The target is the bacterial large ribosomal subunit protein bL21.

Target sequence: MFAIIETGGKQYRVQEGQQFKVALMDAEPGSEVSLDRVLMVGQGEDVSVGRPVLDGAAVACEVVAHGRDRKIIVFKKKRRKDYRKKQGHRQDFTALKVKSIQV

Starting nanobody, numbered sequentially rather than by an antibody scheme: QVQLVESGGGLVQAGGTLKLSCAASGSSISDYTMAWYRQAPGKQRELVASIFKDGSTLYADSVKGRFTISKDNAENTLYLRMNSLKPEDTAVYYCKAARTYRGIRHVYWGQGTQVTVSS

Structure prediction before any mutation:
């Protein structure tokens, strides 16, 4: 069984036991979070598609850890004496593990 | 609030047929995603089948082709027809109703009905 979920403006195809990274969440590692924007669920040849979501469906996840991806460098142009400023931009994330797809 | 009452369980020989019913009260089942779950002794509760508000269905691989989920909105009742029953189907069967309303997910369970399949 797989689900397509939406969280943080992004879509993810997930299965039970899978880990995936999402935008940083305010949740402690070891806790459970429920992702309730389920766009689609499939099992073998059976598929159910939401309009836009499948009402009452959810994906239960364990919060595994928080972390940072690599820096994204953004160039900004300012005054001439400070002509180029290198600005690090970090993408914080939360790693989730899928415990169950609830339908 | 929705109240769910399962019936139709019992003892049946392998290869037999049962039809489970889940009578709902308090709200229309047309507003919910409905499902059957089962729990065998010493095991975790597992999905058997779901029927969504649009009538689309999902089945666990272990029951596909043998079980049929259906609902009757006029009678406010969910059904599970179980054919070709196996001893491995022995479990307590639970009815579930779920929806998200005003951003809050609501989940309701029945008390369960026992199904026992003998060799």
């Amino acid at each position: 069984m797989f689900a397509i979920i939406e969280t943080g403006g992004k879509q993810y195809r997930v299965q039970e036991g899978q880990q995936f990274k999402v935008a940083l969440m305010d949740a402690e590692p070891g806790s459970e979070v429920s992702l309730d924007r389920v766009l689609m669920v499939g099992q073998g040849e059976d598929v159910s598609v939401g309009r836009p979501v499948l009402d009452g469906a959810a994906v239960a996840c364990e919060v595994v850890a928080h972390g940072r991806d690599r820096k994204i460098i953004v160039f900004k142009k300012k005054r001439r004496k400070d002509y180029r400023k290198k600005q690090g931009h970090r993408q914080d994330f939360t790693a989730l593990k899928v415990k169950s797809i609830q339908v | 609030q929705v109240q769910l009452v399962e019936s139709g369980g019992g003892l049946v020989q392998a290869g037999g047929t049962l039809k489970l019913s889940c009578a709902a009260s308090g709200s229309s089942i047309s507003d919910y995603t409905m499902a059957w779950y089962r729990q065998a002794p010493g095991k975790q509760r597992e999905l058997v089948a779901s029927i969504f508000k649009d009538g689309s269905t999902l089945y666990a691989d272990s029951v596909k082709g043998r079980f049929t989920i259906s609902k009757d909105n006029a009678e406010n009742t969910l059904y599970l027809r179980m054919n070709s029953l196996k001893p491995e189907d022995t479990a307590v069967y639970y009815c579930k109703a779920a929806r998200t309303y005003r951003g809050i997910r609501h989940v309701y369970w029945g008390q369960g009905t026992q199904v026992t399949v003998s060799s």

Every structure and binding outcome here is computed, and none is measured.

What does F52S/R105F do to the starting design? Binder F52 rests against target S48, L54 and V103, while binder R105 touches target A58 and hydrogen-bonds to Q102 and the G56 backbone.

Result: The variant is predicted to bind far more weakly, so the start remains the running best. No reliable pose emerges. Removing an aromatic ring from a hydrophobic patch may be costly, but so may losing arginine's hydrogen bonds.

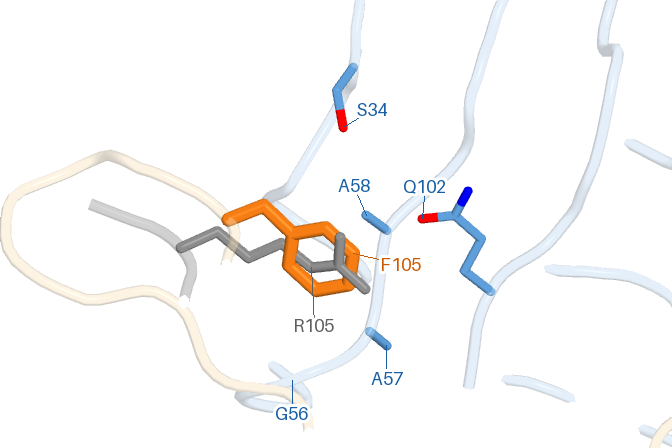
R105F near target G56, A58 and Q102, with the old side chain gray, the new one orange and target residues blue. Throughout, dashed lines are the polar contacts of just the one model drawn; only those that persist from model to model count as bonds in the text.

How does T33I/D54N/A98S fare? Binder T33 hydrogen-bonds to the target's D55 backbone, binder D54 grazes target V49, and binder A98 lies against target G56.

Result: It is predicted to bind more tightly and becomes the running best. I33 covers target D55, G56 and A57, and S98 adds a hydrogen bond to the target's G56 backbone. Both plausibly suit a loop whose small residues leave its backbone accessible.

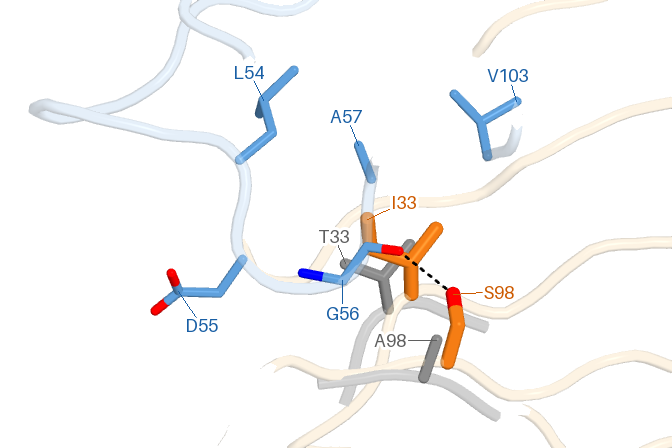
T33I and A98S beside target D55, G56 and A57.

What about L58F/R99S? Binder L58 sits against target V41, D46 and V47, while binder R99 only brushes target D55 and G56.

Result: The pair is predicted to destabilize the complex greatly and is dropped. Without a dependable pose, crowding by the rigid phenyl ring is only a guess.

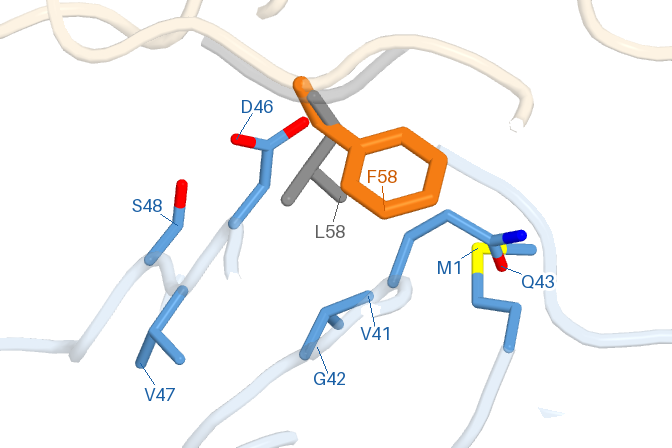
L58F laid onto the earlier pose, near target V41, D46 and V47.

What follows from S50L/L58I, both in CDR2? Binder S50 scarcely reaches target V103, and binder L58 meets target V41, D46 and V47.

Result: Predicted to bind more tightly, this variant becomes the running best. L50 now presses against target V103, and I58 meets target V41, Q43 and S48. Binder I33 also reaches V103, so a hydrophobic cluster around this terminal valine may explain the gain.

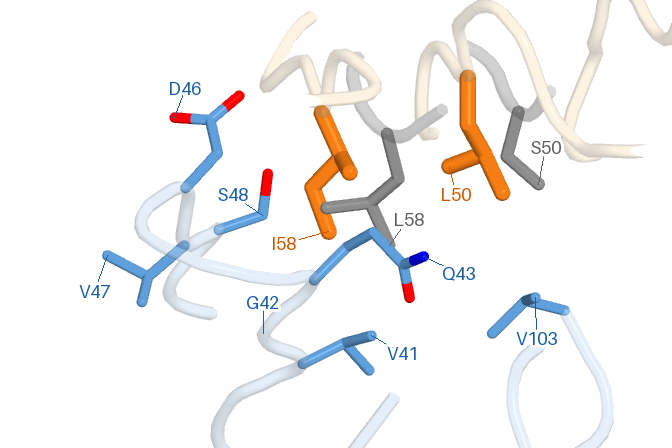
S50L and L58I with target V41, Q43, S48 and V103.

How does L50M/N54P compare? Binder L50 contacts target V103, while binder N54 skims target V49, G50, R51 and L54.

Result: The variant is predicted to bind much more weakly and is set aside. It has no trustworthy pose. Proline could distort the CDR2 turn, or flexible methionine could fit the valine poorly.

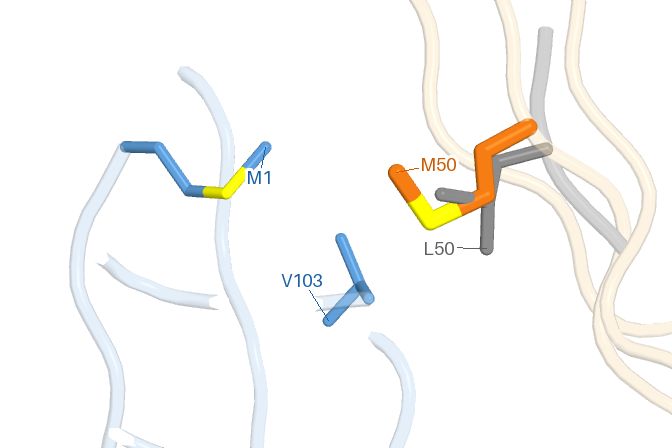
L50M near target M1 and V103.

What happens with S56H/T100L? Binder S56 hydrogen-bonds to target S48. Binder T100, in CDR3, pairs backbones with target G56, touches A58 and hydrogen-bonds to Q102.

Result: These mutations are predicted to destabilize the complex strongly and are discarded. H56 keeps its bond to target S48, but L100 merely leans on target G56. Leucine lacks threonine's hydroxyl, and the lost hydrogen bonds are a likely cost.

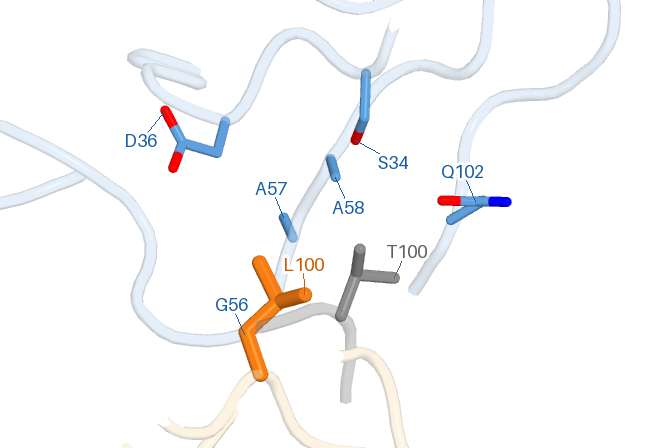
T100L beside target G56, A58 and Q102.

Where does Y59P/S98M lead? The backbone of binder Y59 hydrogen-bonds to target D46, and binder S98 now bonds to the target's V103 backbone.

Result: The variant is predicted to bind far more weakly, and the running best stands. Both residues still touch their partners, but the bonds vanish, as do binder T100's links to target G56, A58 and Q102. Proline has no backbone NH and methionine no hydroxyl, which probably matters here.

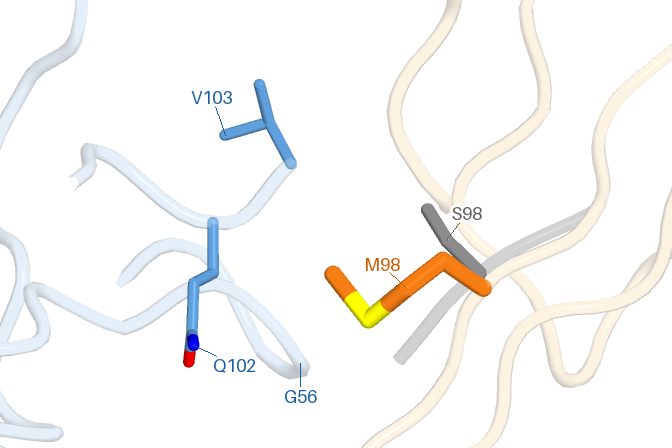
S98M near target G56, Q102 and V103.

What if I33T/I58L restores two starting residues? Binder I33 contacts target G56, A57 and V103, and binder I58 contacts target V41, Q43 and S48.

Result: This version is predicted to bind more weakly and is not kept. T33 bonds to the target's D55 backbone, while L58 adds target D46 and V47. The loss of isoleucine's nonpolar packing seems the likelier cause.

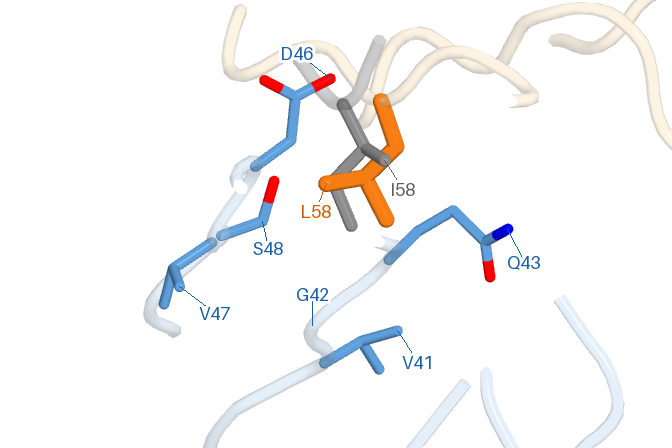
I58L among target V41, Q43, D46, V47 and S48.

And N54D/I58L? Binder N54 lightly touches target V49, G50, R51 and L54, with binder I58 again on target V41, Q43 and S48.

Result: The pair is predicted to stabilize the complex and joins the running best. L58 spreads across target V41, G42, Q43, D46, V47 and S48, suggesting that leucine's shape suits these strands. D54 only grazes target R51, though their opposite charges might help.

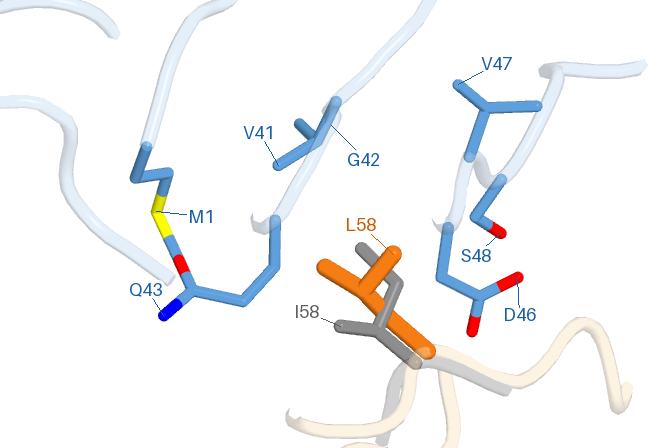
I58L with target V41, G42, Q43, D46, V47 and S48.

What is the effect of L50S/R99G? Binder L50 lies against target V103, and binder R99 hardly meets target G56.

Result: The variant is predicted to bind more weakly and is left behind. The pose shifts, S50 only brushes target V103, and G99 stays marginal. Binder I33 loses that valine, although binder Y37 and L47 reach it. A loosened hydrophobic cluster or a floppier CDR3 could be responsible.

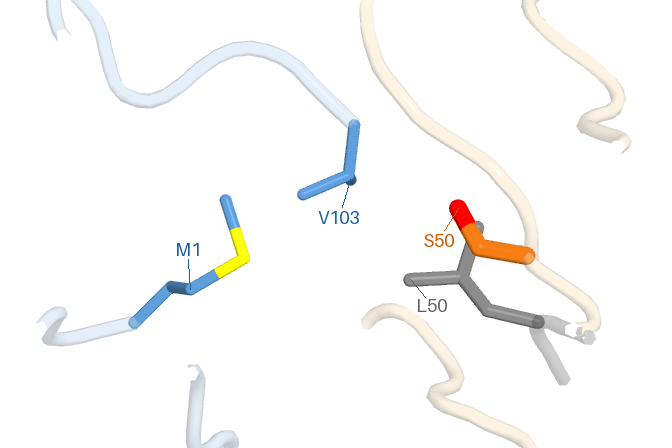
L50S near target M1 and V103.

How does the complex respond to F52I/L58M? Binder F52 contacts target V41, S48, L54 and V103, while binder L58 spans target V41 to Q43 and D46 to S48.

Result: The mutations are predicted to destabilize it severely and are rejected. I52 loses target V41 and V103, and M58 loses target V47 and S48. Shape apparently matters beyond hydrophobicity, and a new salt bridge from binder D54 to target R51 does not compensate.

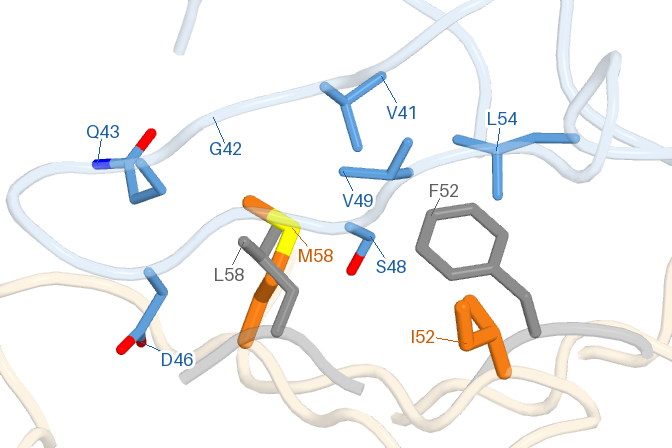
F52I and L58M beside target V41, Q43, S48 and L54.

What does F52L/D54Y/S56L bring? Binder F52 occupies the patch around target L54 and V103, binder D54 grazes target R51, and binder S56 skims target S48, V49 and L54.

Result: The variant is predicted to bind much more weakly and is dropped. It cannot be placed reliably, so contacts offer no explanation, though losing the F52 ring is again a suspect.

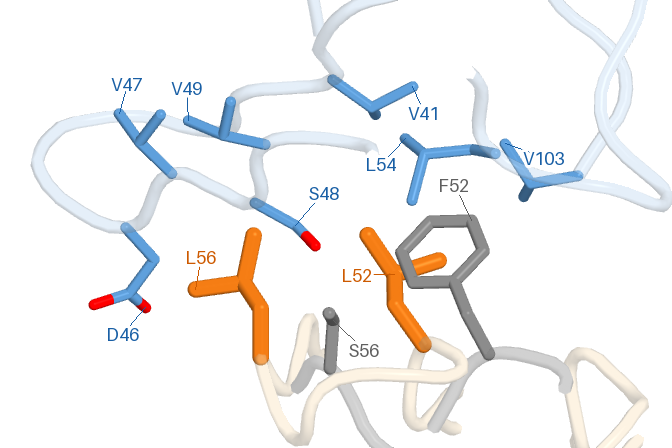
F52L and S56L near target V41, S48, L54 and V103.

What comes of K53A/Y59F? Binder K53 forms a salt bridge with target D55, and binder Y59 bonds through its backbone to target D46.

Result: Predicted binding is about unchanged, and the running best stays. A53 makes no lasting contact, while F59 keeps the backbone bond. The salt bridge and tyrosine's hydroxyl both appear dispensable.

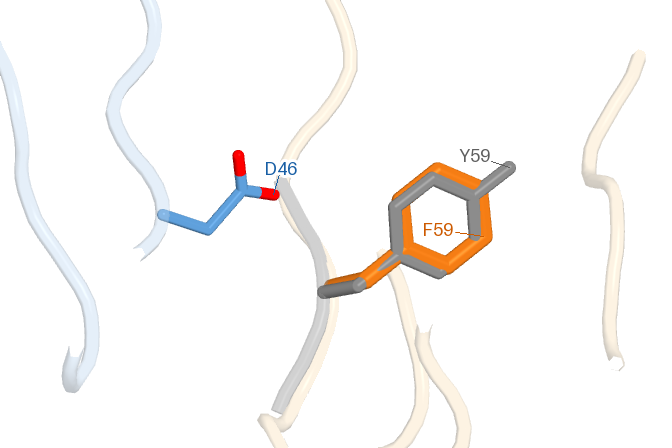
Y59F beside target D46.

How about Y59T/T100K? Binder Y59 has its backbone bond to target D46, and binder T100 engages target G56, A58 and Q102.

Result: Predicted to bind far more weakly, the variant is discarded. T59 preserves the bond, but K100 trades threonine's contacts for a salt bridge with target D36. A long, charged side chain seems a poor substitute for that close fit.

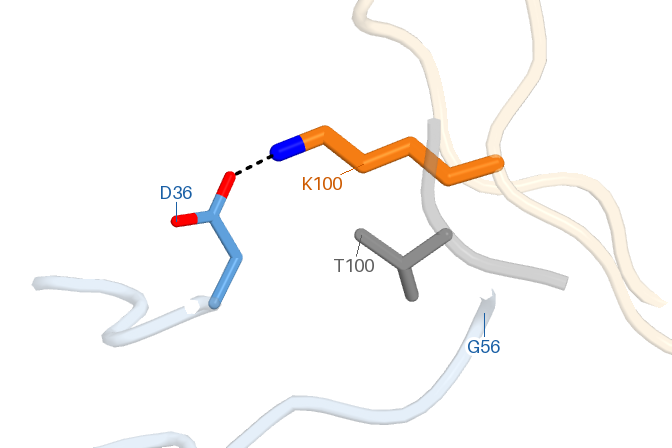
T100K near target D36 and G56, with the old binder laid onto the new pose.

What changes with L58P/Y59F? Binder L58 lies across the target strands carrying V41 and V47, next to binder Y59's bond with target D46.

Result: The pair is predicted to destabilize the complex greatly and is not adopted. No convincing pose appears. Since Y59F is tolerated alongside K53A, suspicion falls on proline, which shortens the side chain's reach and constrains the backbone.

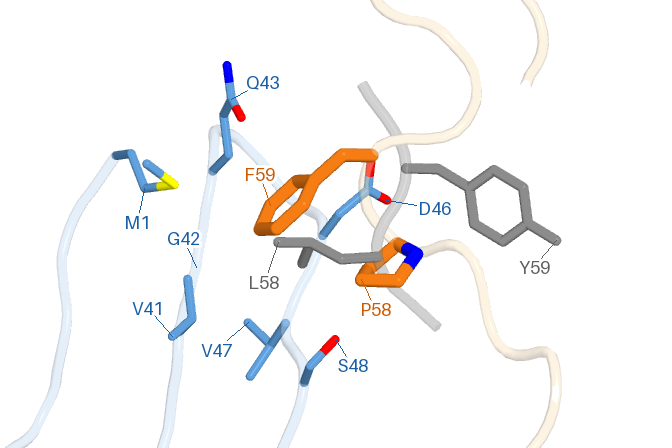
L58P and Y59F near target V41, Q43, D46 and V47.

How does Y59S/S98D/R105F turn out? Binder Y59 bonds to target D46, binder S98 bonds to the target's V103 backbone, and binder R105 rests on target Q102.

Result: It is predicted to bind far more weakly and is set aside. The pose is uncertain. Aspartate might repel the target's terminal carboxylate, but the other mutations could also contribute.

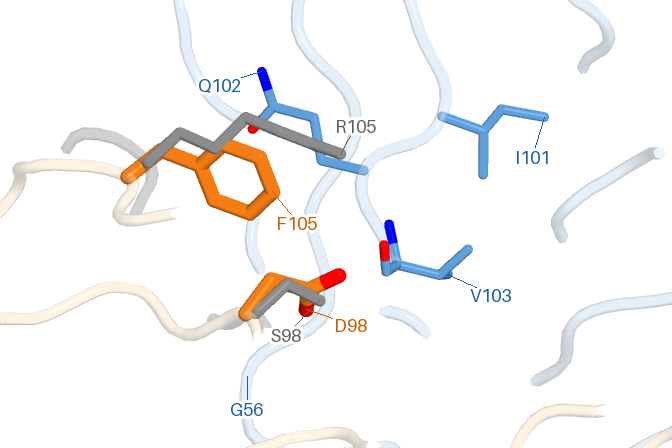
S98D and R105F laid onto the earlier pose, near target G56, Q102 and V103.

What does T57N/K96W/S98Y do? Binder T57 brushes target D46, V47 and S48, while binder K96 and S98 both hydrogen-bond to the target's V103 backbone.

Result: The mutations are predicted to destabilize the complex sharply, and the running best holds. No pose is dependable, but bulky aromatic rings may well crowd the target's terminus and displace its polar partners.

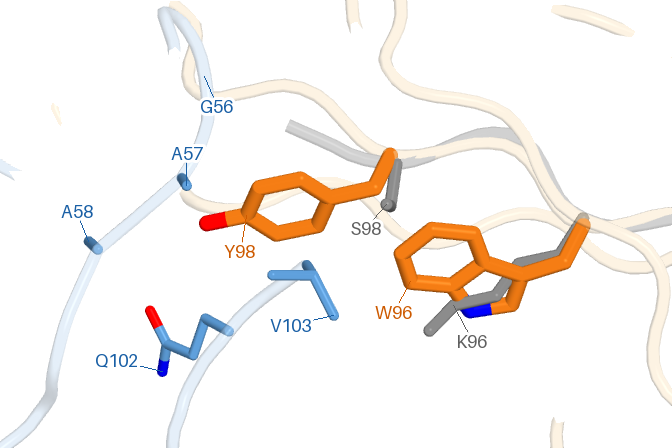
K96W and S98Y laid onto the earlier pose, near target G56, Q102 and V103.

The overall best is the variant reached through N54D/I58L. Because positions 54 and 58 return to their original residues, it differs from the start only by T33I/S50L/A98S. It is predicted to bind far more tightly than the start, with a confidently modelled interface.

Final sequence: QVQLVESGGGLVQAGGTLKLSCAASGSSISDYIMAWYRQAPGKQRELVALIFKDGSTLYADSVKGRFTISKDNAENTLYLRMNSLKPEDTAVYYCKASRTYRGIRHVYWGQGTQVTVSS

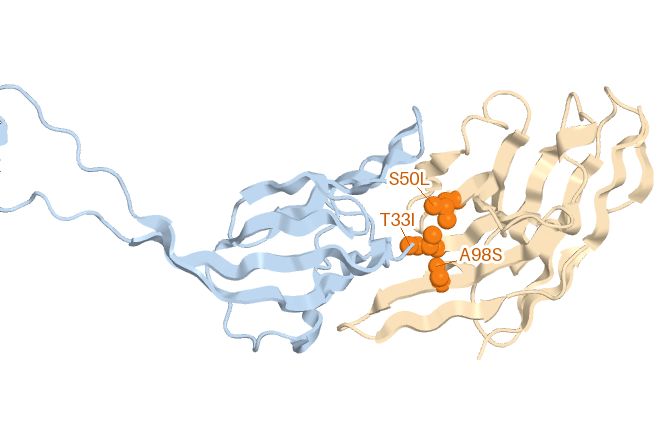
The whole final complex, with the target pale blue, the binder pale orange and the side chains of T33I/S50L/A98S as orange spheres.

What, then, does this target want? Every variant combines mutations, so lessons about single positions are inferences. The predictions favor a hydrophobic cluster around target V103, built from aliphatic I33 and L50 and aromatic F52 on the binder. They also favor leucine at binder position 58, lying across the target strands from V41 to S48.

Around this core, they favor close-fitting polar groups: binder K96 and S98 at the target's V103 backbone, and binder T100 at target G56 and Q102. Target D46 is met by binder K64 and the backbone of binder position 59, where tyrosine or phenylalanine serves. Binder K53's salt bridge looks optional.

The predictions disfavor replacing binder F52, putting proline into CDR2, placing bulky or acidic residues at binder position 98, and giving up snug packing or hydrogen bonds for a new salt bridge.